# A helical minibinder at the surface of profilin

The target was profilin from Heteroderinae.

Target sequence: MDANKWHTFVNQLAASGPISKAAICGQDGSIWAKSDNFNLDPMEANVVVNAFKNPNSTPNRSISAEGVMYPVTQPPATTNNICLSGVIDDQHGITVAKTSRAFLFGVTEGTDVDVGRAETVSLAQQLATQYGWTSPFQVLRRPNVA

Starting binder sequence: SIDDRILKKLYTQLANRGAERRQLRNQAKATSSGVQRRRLQRQARQVLRIIRRIARQIRIVSRQRARKRAQ

Computed backbone of the complex, before any changes:
């Protein structure tokens, strides 16, 4: 039952246009679901999750998905643990967005990596809100009016 | 730091605009009206341009932050 809803969610992301492949992984690096076209290896997912767990250690220069190497342009340390961005060029990249319970992967192929990043981080935030998880984006709340 | 707060704010704006664009595209898929579908698609393209501007700002602030830390 839970695996079915994650599979539906990642296939919706993979059909979004800016994102062509998607996955959701738990905090332990286990893949909860991946879109039908995304051959993400569990070891590849685990490397990414560990980068968020140890953001001040020596960061990976690249991450891998489907054996494709993505140069890391924005590691978790530089984004306050919000996301990781790997960019081959303006049309080929990967974004990994963090929540308190899961990591959302979004791959851009032949579209705009900036838009793919926006889609991935927005869906991670939306997912966190839907399930009552926390997200790094909550820091910019307005103070209550007295 | 100030640059870190700016980057977090920019990423928050990026996420919000990404959600807005997605909602407009979903509404465009759901409507049976060709006129309304085209209107929603135009609105989504306008949000797309805003997303690209925010992404550019993120790159600028990130370069400034890296330059300051190298000094």
């Amino acid at each position: 039952m839970d695996a079915n809803k994650w599979h539906t969610f990642v296939n919706q992301l993979a059909a979004s246009g800016p994102i062509s492949k998607a996955a959701i992984c738990g905090q332990d690096g286990s893949i909860w679901a991946k879109s039908d076209n995304f051959n993400l290896d569990p070891m590849e997912a685990n490397v990414v999750v560990n980068a968020f767990k140890n953001p001040n250690s020596t960061p990976n220069r690249s991450i891998s998905a489907e054996g494709v190497m993505y140069p890391v342009t924005q590691p978790p340390a530089t984004t306050n643990n919000i996301c990781l961005s790997g960019v081959i060029d303006d049309q080929h990249g990967i974004t990994v967005a963090k929540t308190s319970r899961a990591f959302l992967f979004g791959v851009t192929e032949g579209t705009d990596v900036d838009v793919g990043r926006a889609e991935t981080v927005s869906l991670a935030q939306q997912l966190a809100t839907q399930y009552g998880w926390t997200s790094p984006f909550q820091v910019l709340r307005r103070p209550n009016v007295a | 730091s100030i640059d870190d707060r700016i980057l977090k704010k920019l990423y928050t704006q990026l996420a919000n605009r990404g959600a807005e664009r997605r909602q407009l595209r979903n509404q465009a898929k759901a409507t049976s009206s060709g006129v309304q579908r085209r209107r929603l698609q135009r609105q989504a393209r306008q949000v797309l341009r805003i997303i690209r501007r925010i992404a550019r700002q993120i790159r600028i602030v990130s370069r400034q932050r890296a330059r300051k830390r190298a000094q």

All structures and binding changes described here were computed predictions, not laboratory observations.

## The acidic patch and the middle of helix 1

The first candidate changed isoleucine 58 to proline and arginine 59 to histidine in the binder's helix 2, and the model predicted impaired binding. Ile58 had only grazed target Gln74, while Arg59 had formed a salt bridge with target Asp114. The candidate could not be placed reliably. Proline disrupts helices and histidine is mostly uncharged, so either could have been responsible. The starting design remained the running best.

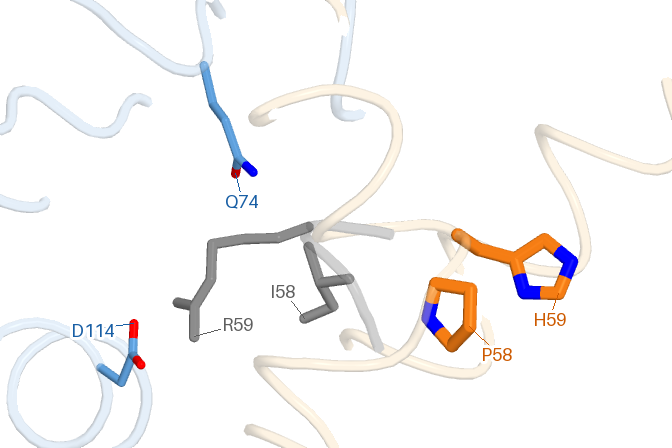
Isoleucine 58 to proline and arginine 59 to histidine, overlaid on the earlier pose near target Gln74 and Asp114, with old side chains gray, new ones orange and target residues blue. In every panel, a dashed line is a polar contact in that particular model; some don't hold up in repeat predictions, and the text doesn't count them.

For arginine 52 to asparagine, in helix 2, the computed verdict was detrimental. Arg52 had paired with target Asp112, a salt bridge that a short, neutral amide cannot make. That loss was a plausible cause, although no dependable complex emerged.

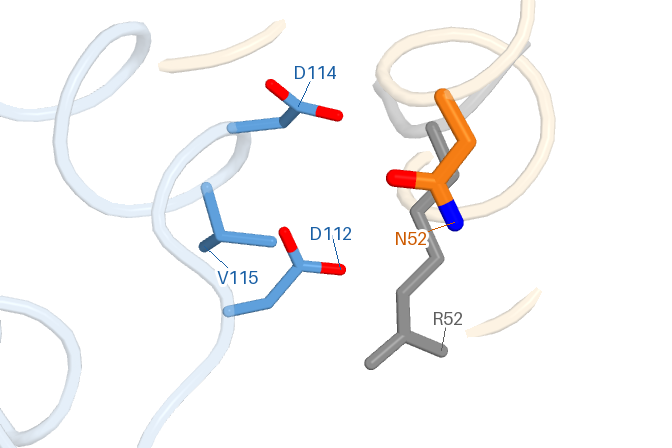
Arginine 52 to asparagine, near target Asp112, Asp114 and Val115.

With glycine 18 to tyrosine, in helix 1, binding was expected to be far weaker than the running best's. Gly18 had lain just within reach of target Ala118, Glu119 and Ser122. The new binding geometry was uncertain, but an aromatic ring probably found no room so close to the target helix.

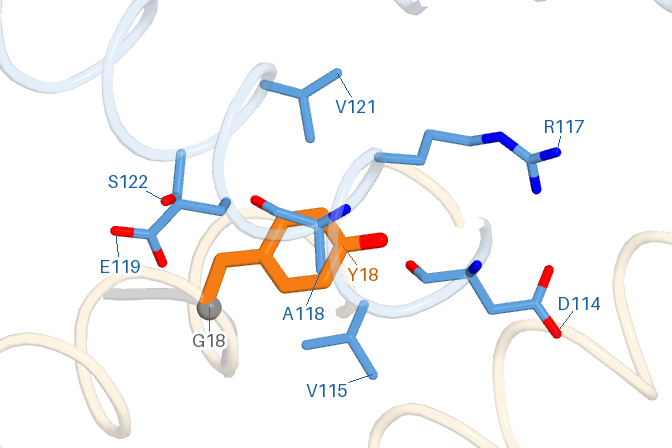
Glycine 18 to tyrosine, overlaid on the earlier pose near target Ala118, Glu119 and Ser122.

## The interface margins and binder position 51

Arginine 21 to tryptophan and arginine 69 to leucine were together predicted to be strongly affinity-enhancing. In helix 1, Arg21 had rested against target Val115, whereas Trp21 lay against target Pro18. Near the end of helix 2, Arg69 had lacked a stable partner, whereas Leu69 met target Ala77. Binder Arg25 also settled against target Ser16. Both replacements plausibly buried nonpolar surface, though neither was tested alone. This candidate became the running best.

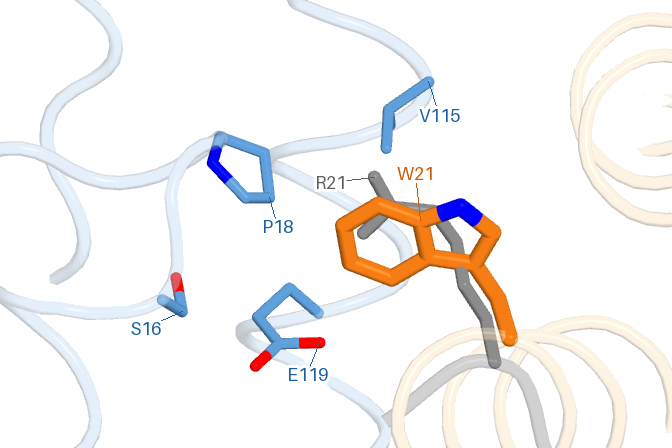
Arginine 21 to tryptophan, near target Ser16, Pro18, Val115 and Glu119.

For modelled binding, isoleucine 51 to valine with arginine 59 to lysine, both in helix 2, was detrimental. Ile51 had packed against target Ala118, which the shorter valine scarcely reached, while Lys59 kept the salt bridge to target Asp114. Elsewhere, binder Arg25 traded packing on target Ser16 for a bridge to Glu119, and binder Leu14 lost target Arg117. Looser packing may have explained the decline, but the replacements were not separated.

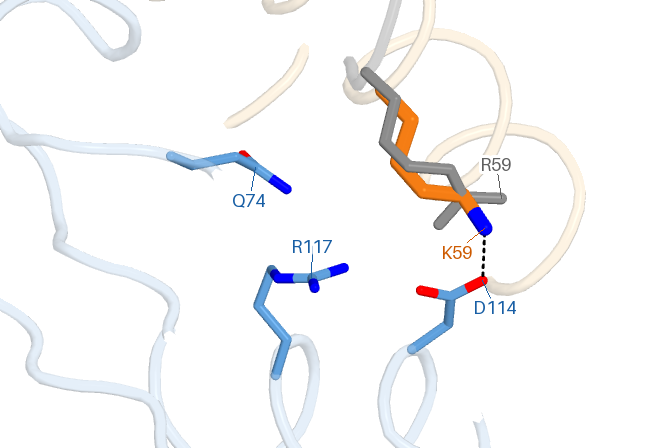
Arginine 59 to lysine, near target Gln74, Asp114 and Arg117.

For lysine 9 to arginine, in helix 1, the model indicated essentially unaltered binding. Neither side chain held a lasting contact with the target, and the charge was conserved. A new contact between binder Ala15 and target Gln125 brought no evident benefit, and the replacement was not kept.

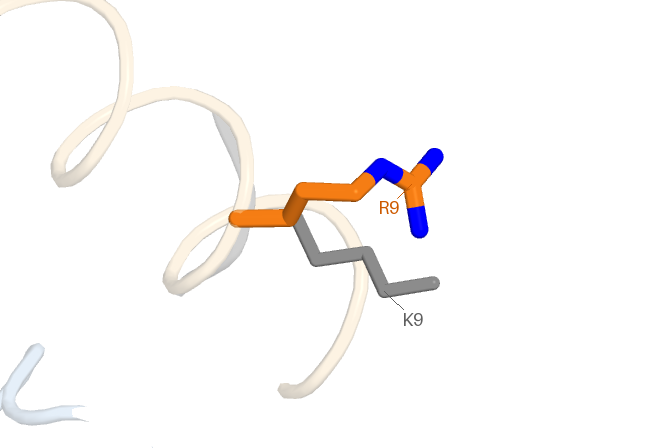
Lysine 9 to arginine, with no target residue near enough to show.

Isoleucine 51 to methionine drew a computed verdict of strongly detrimental. Ile51 had sat against target Ala118, and without it no trustworthy placement was found. Methionine is also hydrophobic, which suggested that the site depended on isoleucine's compact, branched shape.

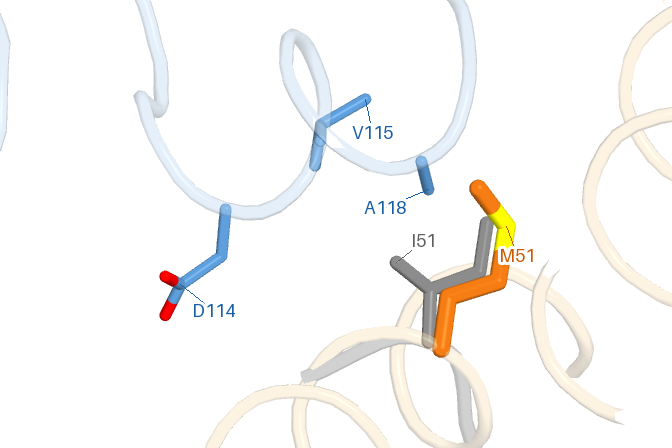
Isoleucine 51 to methionine, near target Asp114, Val115 and Ala118.

A candidate carrying lysine 8 to leucine and arginine 25 to tyrosine, both in helix 1, was expected to bind much more weakly than the running best. Lys8 had leaned on target Phe137, whereas Leu8 met target Ile82 and Leu140. Tyr25 still touched target Ser16 but lacked arginine's hydrogen bond to its backbone. Either change could have mattered, and the new hydrophobic contacts evidently did not compensate.

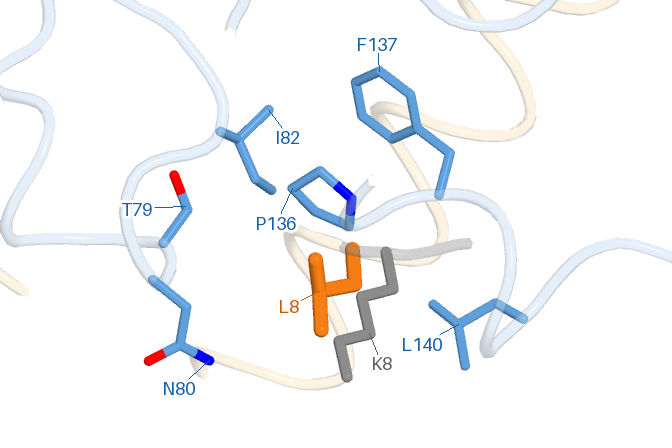
Lysine 8 to leucine, near target Ile82, Phe137 and Leu140.

Isoleucine 51 to methionine, now with arginine 65 to histidine farther along helix 2, was predicted to be sharply affinity-reducing. His65 preserved arginine's hydrogen bond to the backbone of target Ala77 and its packing against Thr78. Met51 only skimmed target Ala118, and binder Leu14 and Ala15 lost target Arg117 and Val121, respectively. Given its effect alone, methionine was the likelier cause.

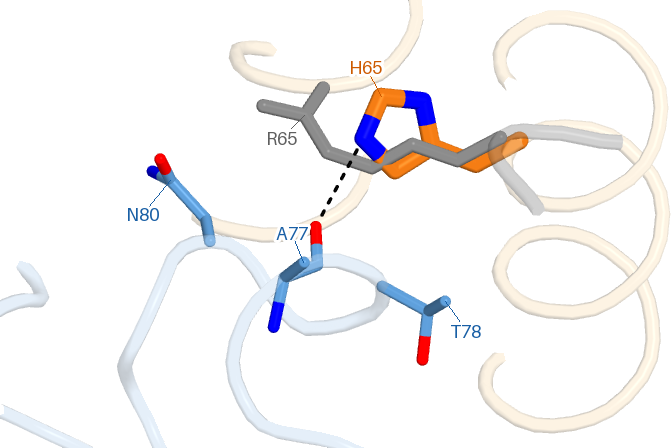
Arginine 65 to histidine, near target Ala77, Thr78 and Asn80.

## Around target Asp114, Val115 and Ala118

For predicted binding, leucine 48 to alanine, in helix 2, was beneficial. Leu48 had pressed against target Val115, which alanine hardly touched, yet binder Ile51 and Arg52 both gained packing against target Asp114. The smaller side chain may have let the helix seat more closely. This candidate became the running best, carrying Ala48 alongside Trp21 and Leu69.

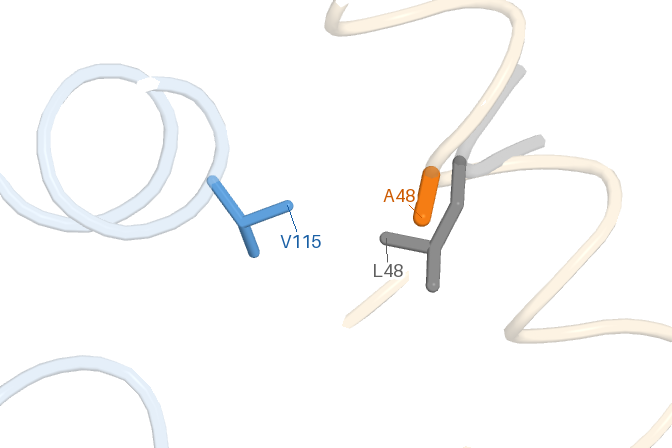
Leucine 48 to alanine, beside target Val115.

For arginine 59 to proline, the model returned impaired binding. Arg59 had bridged to target Asp114 despite the nearby positive charge of target Arg117, whereas proline merely brushed target Thr73 and Gln74. Binder Arg65 shifted its packing from target Thr78 to Asn80, and binder Leu69 left target Ala77, consistent with a distorted helix compounding the lost charge pair.

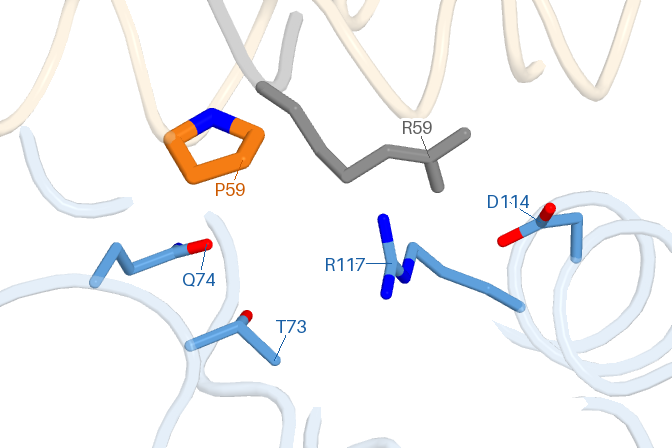
Arginine 59 to proline, near target Thr73, Gln74, Asp114 and Arg117.

The computed verdict on glycine 18 to alanine with serine 62 to alanine was inconsequential. Ala18 fitted against target Ala118. In helix 2, Ala62 stayed against target Thr78 but lacked serine's hydrogen bond to its backbone. Other contacts lapsed too, including that of binder Ile51 with target Asp114. Gains and losses may have cancelled, and neither replacement was retained.

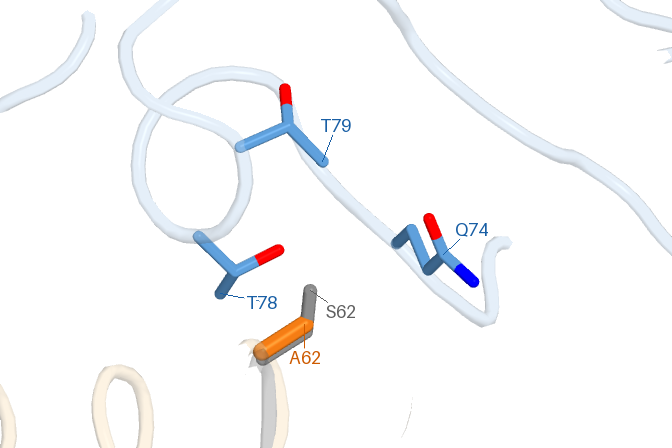
Serine 62 to alanine, near target Gln74, Thr78 and Thr79.

## The edge at target Ser16 and Pro18

With arginine 25 to methionine, expected binding was on par with that of the running best, which stayed in place. Arg25 had touched target Ser16 and hydrogen-bonded to the backbone of target Ala15 and Ser16, while methionine found no consistent partner. Those bonds perhaps contributed little because water could satisfy the same groups.

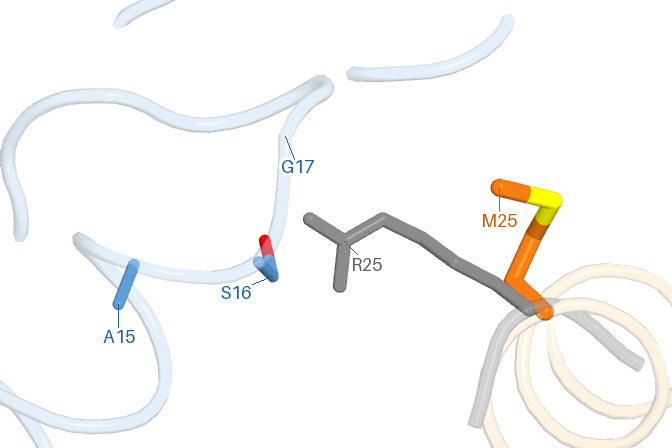
Arginine 25 to methionine, near target Ala15, Ser16 and Gly17.

Tryptophan 21 to tyrosine with arginine 52 to lysine was modelled as affinity-neutral and was not carried forward. Trp21 had by then covered target Pro18, Val115 and Glu119, and tyrosine retained the first two. Lys52 kept the salt bridge to target Asp112 and exchanged packing on Asp114 for another bridge. Preserving an aromatic ring and a positive charge apparently sufficed.

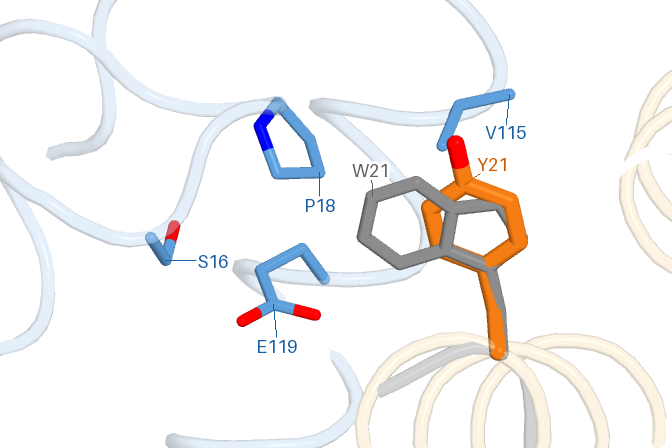
Tryptophan 21 to tyrosine, near target Pro18, Val115 and Glu119.

## From target Thr78 to Ala118

For computed binding, alanine 48 to leucine with serine 62 to alanine was severely detrimental. Leu48 regained target Val115, while Ala62 lost the hydrogen bond to target Thr78. Binder Ile51 parted from target Asp114, and the backbones of binder Ala15 and Ala19 lost hydrogen bonds to target Ser122. Restored bulk at position 48 probably contributed, as the earlier single replacement implied, and the missing hydroxyl may have added to the cost.

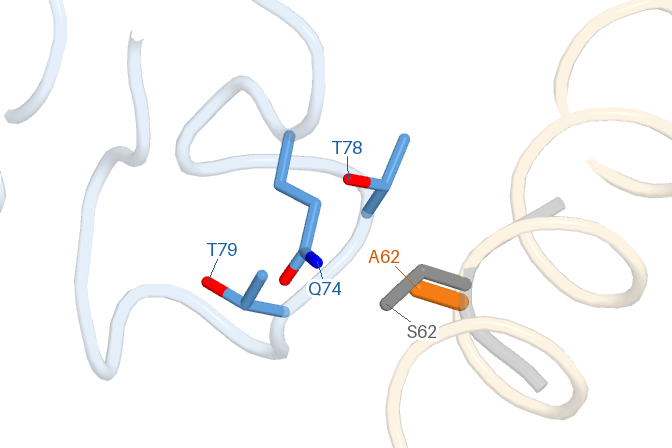
Serine 62 to alanine, beside target Gln74, Thr78 and Thr79.

For aspartate 4 to proline with arginine 65 to leucine, the model predicted poorer binding. Early in helix 1, Asp4 had touched target Asn80, a contact proline did not sustain. Leu65 gave up the hydrogen bond to target Ala77 and barely reached Thr78. Binder Lys8 and Ser62 also lost target Phe137 and Thr78, respectively, suggesting that one or both replacements loosened this end of the interface.

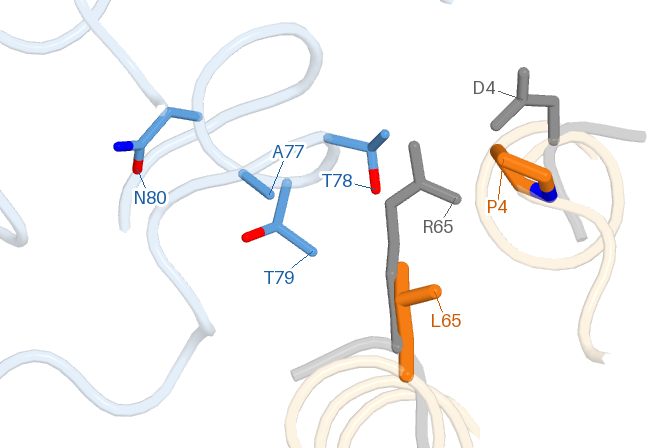
Aspartate 4 to proline and arginine 65 to leucine, near target Ala77, Thr78 and Asn80.

Arginine 25 to asparagine with isoleucine 51 to tyrosine received a computed verdict of highly detrimental. Arg25 had bonded to the target backbone at Ala15 and Ser16, and Ile51 had nestled among target Asp114, Val115 and Ala118. No credible arrangement was obtained. Because position 25 had tolerated methionine, crowding by Tyr51 seemed the more probable explanation.

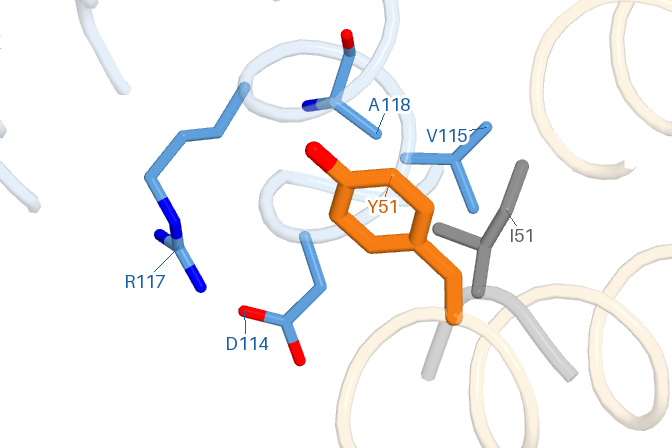
Isoleucine 51 to tyrosine, near target Asp114, Val115, Arg117 and Ala118.

## The whole interface

The best design overall combined arginine 21 to tryptophan, leucine 48 to alanine and arginine 69 to leucine. Its complex was modelled with confidence, and it was predicted to bind far better than the starting design.

Final binder sequence: SIDDRILKKLYTQLANRGAEWRQLRNQAKATSSGVQRRRLQRQARQVARIIRRIARQIRIVSRQRARKLAQ

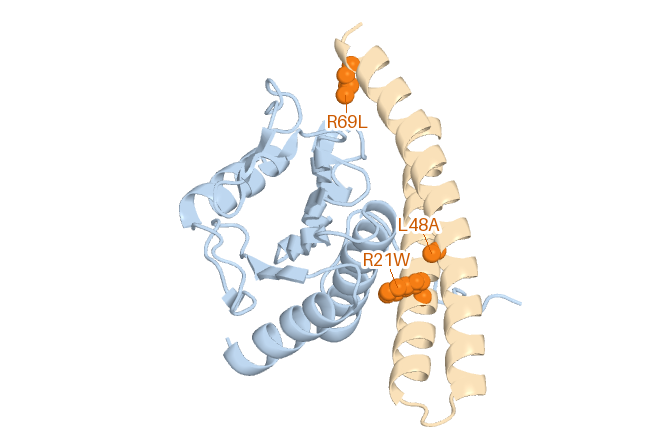
The final complex, with the target pale blue, the binder pale orange and side chains that differ from the start as orange spheres.

In the modelled interface, binder Tyr11 hydrogen-bonded to target Gln74 and lay among Thr79, Ile82, Cys83, Val121 and Phe137. Binder Leu14 and Ala15 covered the target helix from Arg117 to Ser122, and binder Arg22 paired with target Glu119. These binder positions were never varied.

Around that core, the predictions favored a binder with isoleucine at 51, a small residue at 48, and glycine or possibly alanine at 18. They favored positive charges at 52 and 59, facing target Asp112 and Asp114, and an aromatic ring at 21 together with leucine at 69, facing target Pro18 and Ala77. Hydrogen-bond donors at binder positions 62 and 65 seemed worth keeping, although neither was tested alone, while positions 9 and 25 each tolerated a replacement. The choices to avoid were bulk at 18 or 48, a differently shaped side chain at 51, loss of charge opposite the acidic patch, and proline within the binding helices.